User: The target is an RWP-RK domain-containing protein from Mesangiospermae.

Target sequence: MEESCDESGGELIGIAEKKRRATSEHIAGITLSDLAKNFGVPITEASRNLNVGLTVLKRKCREFGIHRWPHRKIKSIDGLIRDLQEEAKHREEDHKALMAVTKRQMMLQNERERIERTPFRELESETKRFRQDVFRRKHKARALESQSPSV

Starting minibinder: MSERKKELKKILREFVKDPSGKSPDEIKELAKKNPPAEFVINIASRFYNSGSERGKRKARELLEAFLQ

Model: All structures and binding effects here are computed predictions, not measurements.

User: The binder's Lys58 rests against the target's His95. Does changing lysine 58 to leucine hurt binding?

Model: Yes, it hurts predicted binding, so the starting design remains the baseline. No reliable pose emerges, but the position may prefer a long side chain with a charged tip.

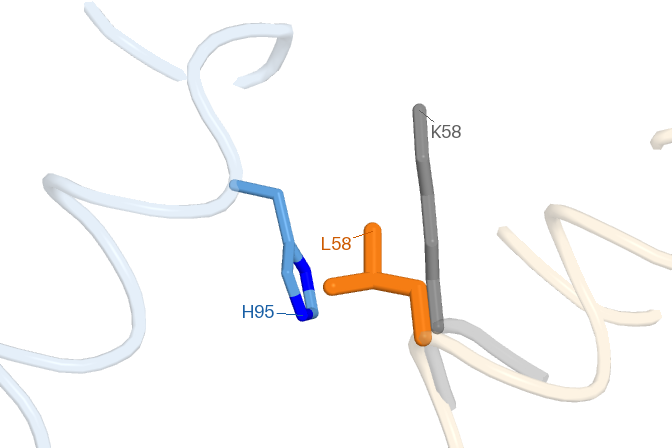
Lysine 58 to leucine, overlaid on the earlier pose near target His95, with the old side chain gray, the new one orange and the target blue. The close-ups each come from a single predicted structure, whose polar contacts are dashed; the text goes by what most predictions agree on, which may be fewer bonds.

User: Binder Pro36 touches target Gln109 and hydrogen-bonds through its backbone to Gln105. Binder Val40 meets target Thr102, and binder Leu62 meets target Leu98 and Met99. Would proline 36 to isoleucine, valine 40 to isoleucine and leucine 62 to glutamine together be a step backward?

Model: Yes, modeled binding worsens. The pose is uncertain. Polar glutamine may suit that hydrophobic patch poorly, though no replacement can be singled out.

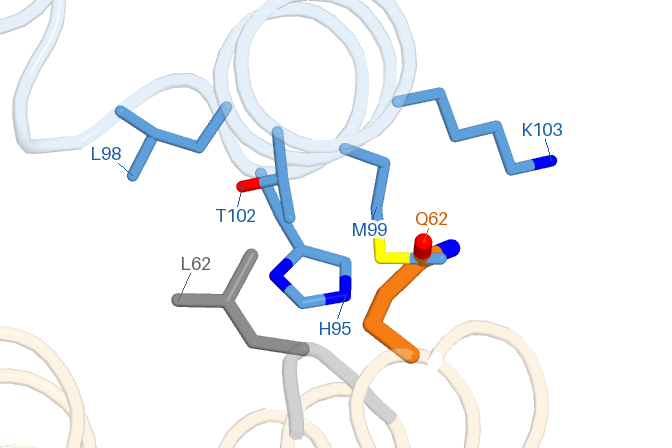
Leucine 62 to glutamine, overlaid near target Leu98, Met99 and Thr102.

User: Binder Lys5 forms a salt bridge with target Glu113, binder Lys58 meets target His95, and binder Ala65 touches target Met99 and Lys103. Is combining lysine 5 to glutamate, lysine 58 to arginine and alanine 65 to leucine bad news?

Model: No, good news: predicted binding rises, and this becomes the baseline. Leu65 keeps alanine's partners and adds target Thr102 and Met106, while Arg58 stays against His95. Glu5 puts a negative charge beside Glu113. The added packing may outweigh the lost salt bridge, but the individual effects aren't separated.

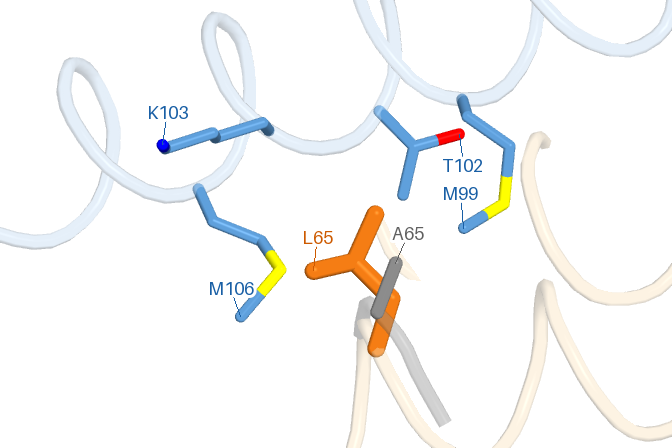
Alanine 65 to leucine, with target Met99, Thr102, Lys103 and Met106.

User: Binder Ile43 lies against target Leu98. If isoleucine 43 to valine were the only difference from the baseline, would binding remain the same?

Model: Yes, it is predicted to stay about the same, and the baseline keeps isoleucine. Val43 touches target Leu98 and Thr102. Nearby, binder Phe39 and Val40 gain contacts, while Phe39 loses target Val101 and binder Pro36 loses target Gln105. These shifts may cancel out.

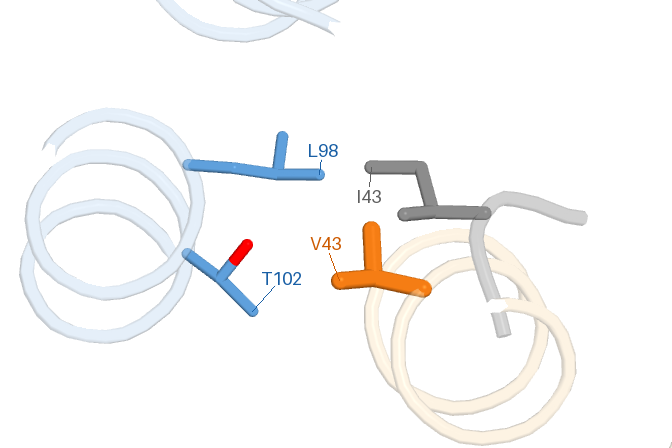
Isoleucine 43 to valine, with target Leu98 and Thr102.

User: Binder Pro36 sits against target Gln105 and Gln109, with a backbone hydrogen bond to the former. Does proline 36 to valine strengthen, weaken or preserve binding, by your best estimate?

Model: It weakens it greatly, by this estimate, leaving no dependable pose. This baseline may rely on proline's rigid ring to position the start of helix 3.

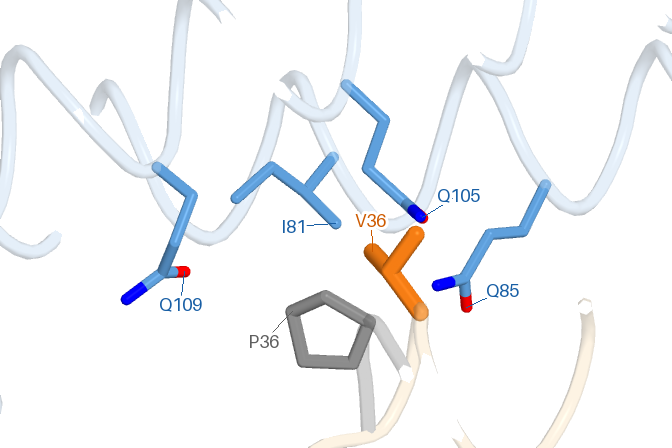
Proline 36 to valine, overlaid near target Ile81, Gln105 and Gln109.

User: Binder Phe39 contacts target Gln85, Ala88 and Val101, while binder Phe66 only grazes target Met106. What happens with phenylalanine 39 to tyrosine plus phenylalanine 66 to isoleucine?

Model: Predicted binding drops sharply, and the binder's placement is unclear. The added hydroxyl may fit poorly, or isoleucine may disturb the binder's helix 4.

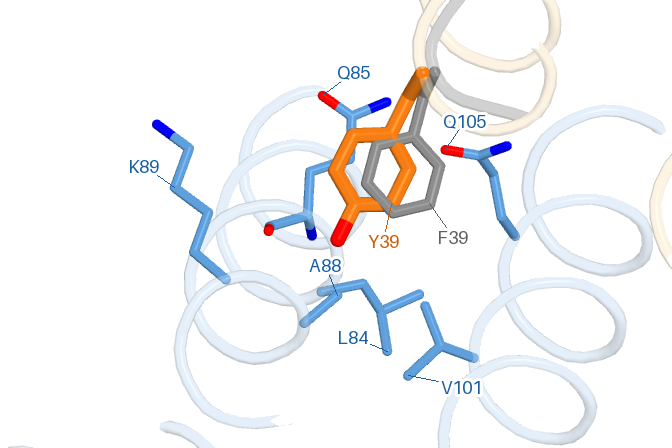
Phenylalanine 39 to tyrosine, overlaid near target Gln85, Ala88 and Val101.

User: Binder Glu5, in helix 1, sits near the like charge of target Glu113. Does glutamate 5 to histidine hurt binding?

Model: Yes, it hurts in the prediction. His5 touches and hydrogen-bonds to Glu113, which looks favorable, so the local contacts don't explain the result. Among other shifts, binder Leu65 loses target Met99, which might contribute.

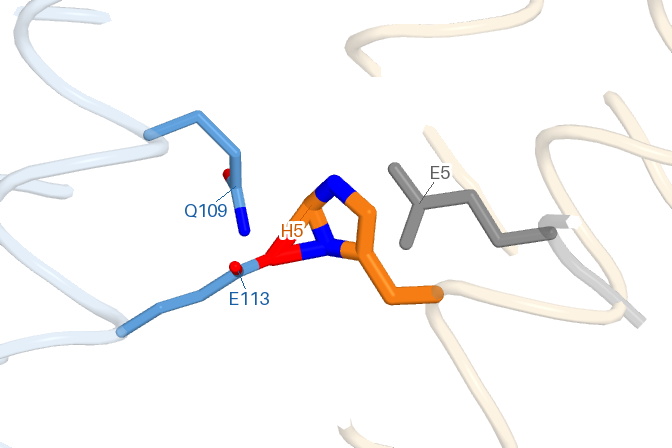
Glutamate 5 to histidine, with target Gln109 and Glu113.

User: Binder Arg58, in helix 4, leans on target His95. Would arginine 58 to tyrosine be a step backward?

Model: Yes, computed binding worsens greatly, with no trustworthy pose. Together with the leucine result, this suggests that a flexible, positive side chain suits the position better than a hydrophobic or aromatic one.

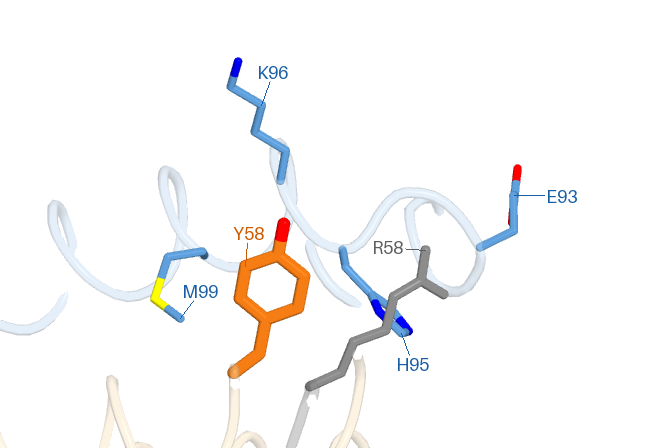
Arginine 58 to tyrosine, with target Glu93, His95 and Lys96.

User: Binder Glu5 is near target Glu113, binder Arg46 touches target Glu92, and binder Phe66 brushes target Met106. Is combining glutamate 5 to arginine, arginine 46 to leucine and phenylalanine 66 to tyrosine bad news?

Model: Yes, predicted binding suffers badly. The new contacts are uncertain. Removing the positive charge beside Glu92 is one possible cause, but the other replacements may contribute.

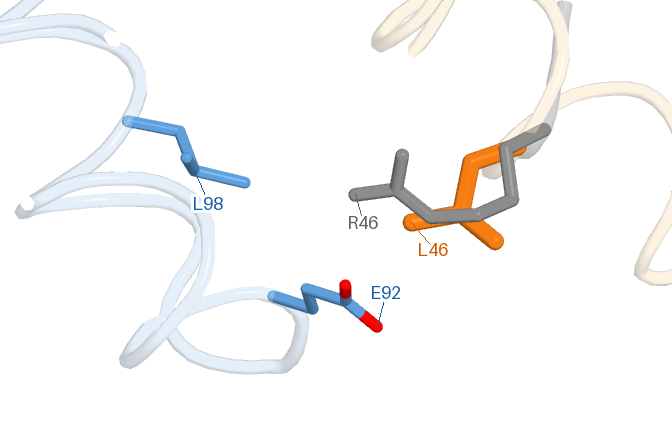
Arginine 46 to leucine, overlaid near target Glu92 and Leu98.

User: Binder Phe39 covers target Gln85, Ala88 and Val101, and binder Glu61 touches target His95. With only phenylalanine 39 to threonine and glutamate 61 to asparagine, would binding remain the same?

Model: No, it is expected to decrease steeply. No clear pose emerges. Both side chains get shorter, so either might fail to reach its partners.

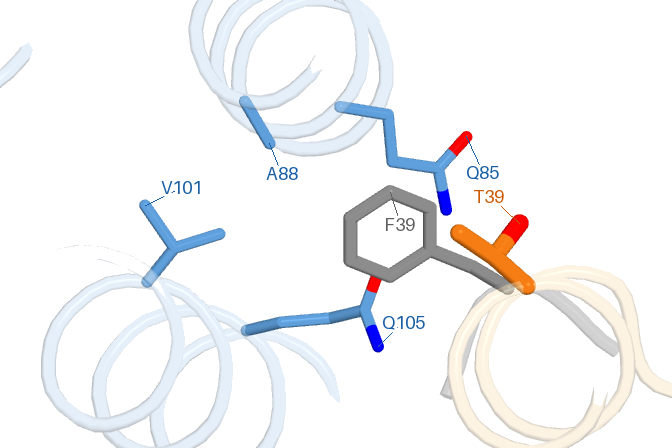
Phenylalanine 39 to threonine, overlaid near target Gln85, Ala88 and Val101.

User: Binder Leu65 nestles among target Met99, Thr102, Lys103 and Met106. What is your estimate for leucine 65 to isoleucine?

Model: Predicted binding is much weaker, and the pose is unresolved. Isoleucine is the same size but branches next to the backbone, which may spoil the fit or strain helix 4.

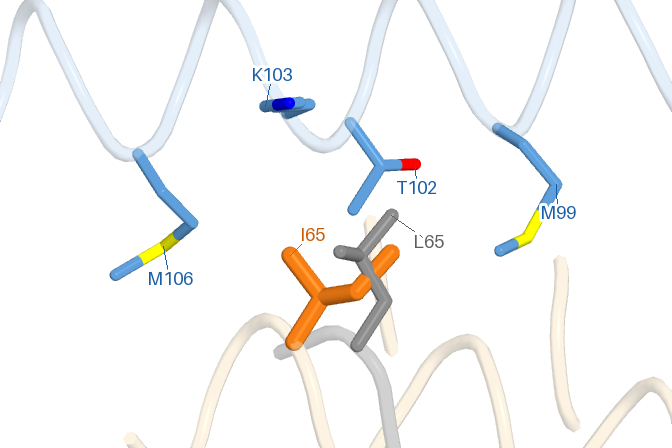
Leucine 65 to isoleucine, with target Met99, Thr102, Lys103 and Met106.

User: Binder Arg46 lies against target Glu92. What happens with arginine 46 to lysine?

Model: Modeled binding goes far down, without a reliable pose. Lysine keeps the charge, so arginine's reach or its broad, hydrogen-bonding tip probably matters too.

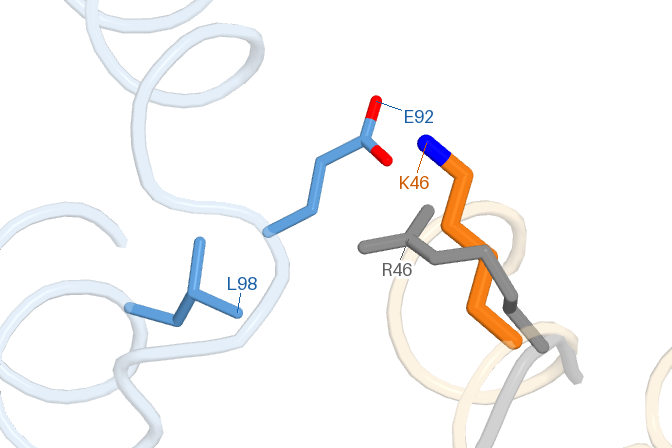
Arginine 46 to lysine, overlaid near target Glu92 and Leu98.

User: Binder Phe47, in helix 3, contacts target His95 and Leu98. Does phenylalanine 47 to leucine hurt binding?

Model: Yes, it hurts predicted binding severely. The binder can't be placed with confidence, but this baseline may need a large ring covering those residues.

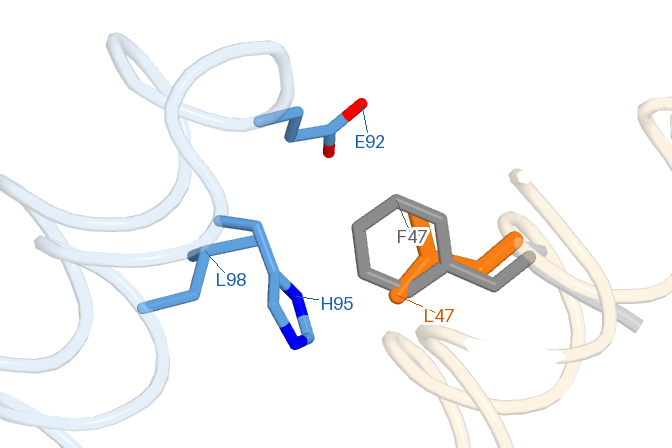
Phenylalanine 47 to leucine, with target Glu92, His95 and Leu98.

User: Binder Leu62, in helix 4, currently touches target Met99 and Thr102. Would leucine 62 to phenylalanine be a step backward?

Model: No, it is a predicted step forward and becomes the baseline. Phe62 keeps those partners and also reaches target His95 and Leu98, probably filling this largely hydrophobic patch better. Helix 3 adjusts too: binder Phe39 trades target Ala88 for Leu84 and Gln105, binder Arg46 hydrogen-bonds to Ala88's backbone, and binder Pro36 loses Gln105.

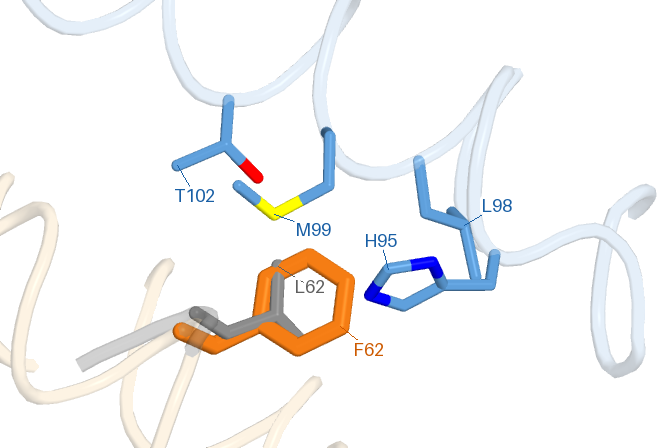
Leucine 62 to phenylalanine, with target His95, Leu98, Met99 and Thr102.

User: Binder Phe39 now meets target Leu84, Gln85, Val101 and Gln105. Binder Arg46 engages target Ala88 and Glu92, and binder Phe47 meets target His95 and Leu98. Is combining phenylalanine 39 to glutamine, arginine 46 to methionine and phenylalanine 47 to tyrosine bad news?

Model: Yes, computed binding suffers heavily, and no convincing pose appears. Lost ring packing, lost arginine interactions or the new hydroxyl could each be responsible.

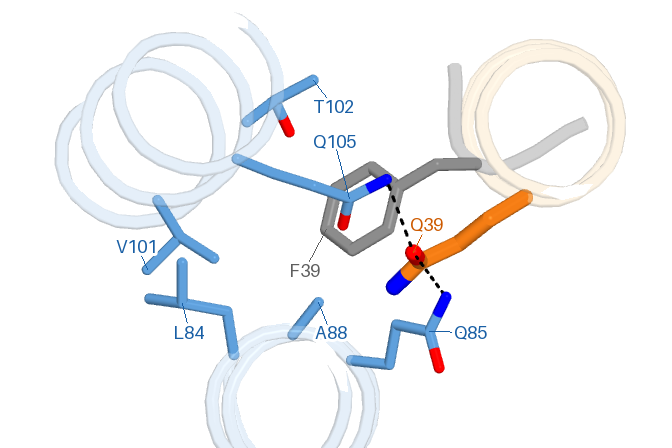
Phenylalanine 39 to glutamine, with target Leu84, Gln85, Val101 and Gln105.

User: With binder Phe39 in that same site, would binding remain the same after phenylalanine 39 to histidine alone?

Model: No, it is predicted to decrease greatly. The contacts are uncertain, but a smaller, more polar ring seems a poor match for target Leu84 and Val101.

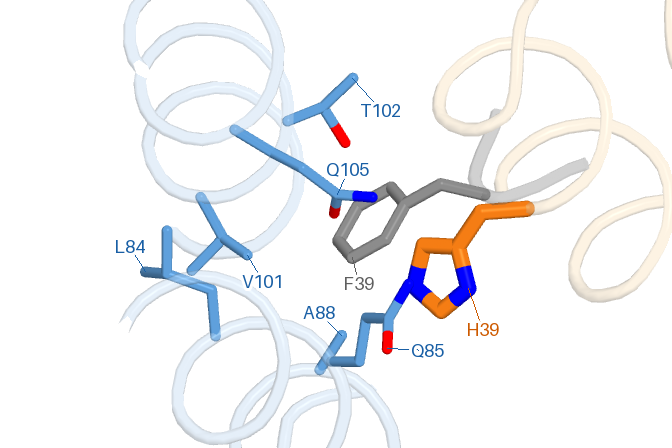
Phenylalanine 39 to histidine, with target Leu84, Gln85, Val101 and Gln105.

User: Take binder Phe39 again, along with binder Arg58 beside target His95. Would phenylalanine 39 to leucine plus arginine 58 to phenylalanine strengthen, weaken or preserve binding?

Model: They weaken it markedly in the prediction, with no settled pose. Losing arginine could be enough, given the tyrosine result at 58, so leucine's own effect is unknown.

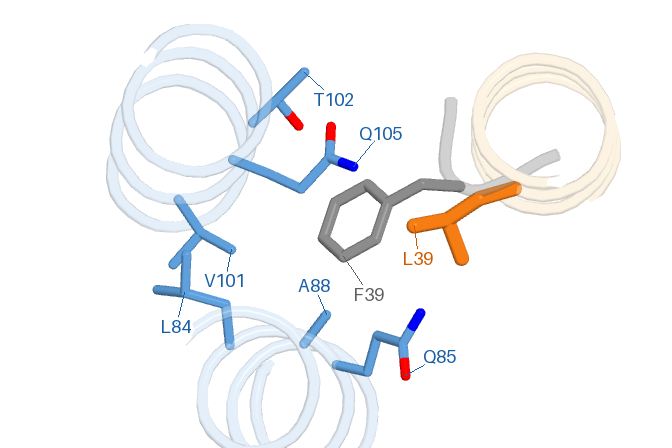
Phenylalanine 39 to leucine, overlaid near target Leu84, Gln85 and Val101.

User: Binder Phe47 still rests on target His95 and Leu98. What happens with phenylalanine 47 to tyrosine alone?

Model: Predicted binding falls a long way. Tyr47 keeps Leu98 and hydrogen-bonds to His95, but binder Arg46 loses its bond to target Ala88, and binder Phe39 trades target Leu84 for Ala88. Accommodating the hydroxyl may cost more than its hydrogen bond returns.

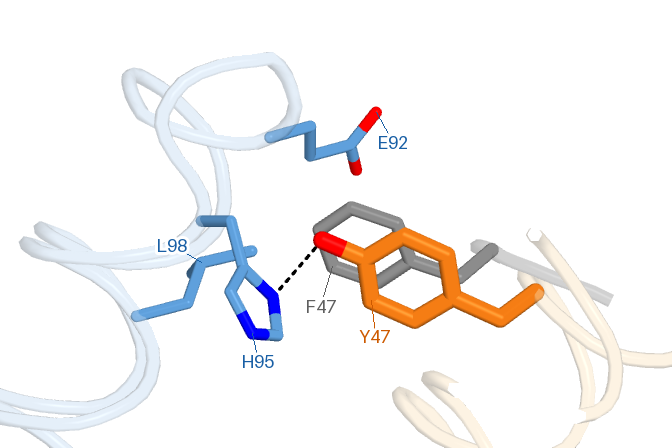
Phenylalanine 47 to tyrosine, with target Glu92, His95 and Leu98.

User: Binder Pro36 now touches target Gln109, while binder Phe47 has target His95 and Leu98. Does proline 36 to valine plus phenylalanine 47 to leucine hurt binding?

Model: No, it helps predicted binding, and both enter the baseline. Val36 settles against target Ile81 and Gln105, binder Pro35 gains a backbone hydrogen bond to target Gln85, and Leu47 only skims His95.

Each replacement is strongly unfavorable alone in the earlier Leu62 baseline. With Phe62 covering His95 and Leu98, and proline's bond to Gln105 already gone, the old residues may be easier to spare. The replacements might also depend on each other.

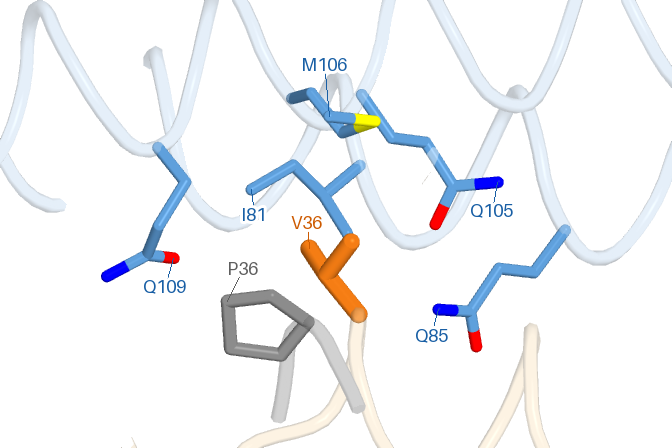
Proline 36 to valine, with target Ile81, Gln85, Gln105 and Gln109.

User: Which design is best overall?

Model: This latest one, which has a confidently modeled interface and far better predicted binding than the start. It carries forward Glu5, Val36, Leu47, Arg58, Phe62 and Leu65.

Final sequence: MSEREKELKKILREFVKDPSGKSPDEIKELAKKNPVAEFVINIASRLYNSGSERGKRRAREFLELFLQ

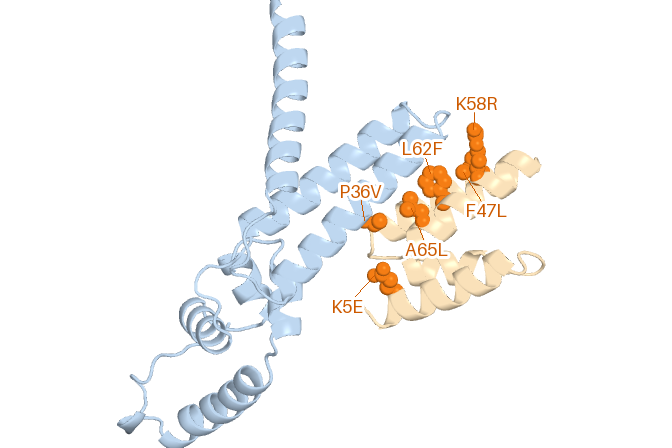
The final complex, with the target pale blue, the binder pale orange and side chains that differ from the start as orange spheres.

User: What does this target want from a binder?

Model: The predictions favor well-fitted hydrophobic side chains against its helices. Binder Phe62 covers target His95, Leu98, Met99 and Thr102, and binder Leu65 extends that cover to target Lys103. Binder Phe39 spans target Gln85, Ala88, Val101, Thr102 and Gln105, with binder Val36 reaching target Ile81.

Around this core they favor long, charged side chains: binder Arg58 and Glu61 sit at target His95, though glutamate's role is never isolated. Arginine also beats lysine at binder position 46, although it is not a main contact in the final complex.

They disfavor histidine at binder position 39, tyrosine at 47, leucine or tyrosine at 58, and isoleucine at 65. An extra hydrogen bond or a relieved charge clash doesn't guarantee a gain. Valine at 36 and leucine at 47 are favored only as a pair alongside Phe62, so their benefit shouldn't be assumed in another setting.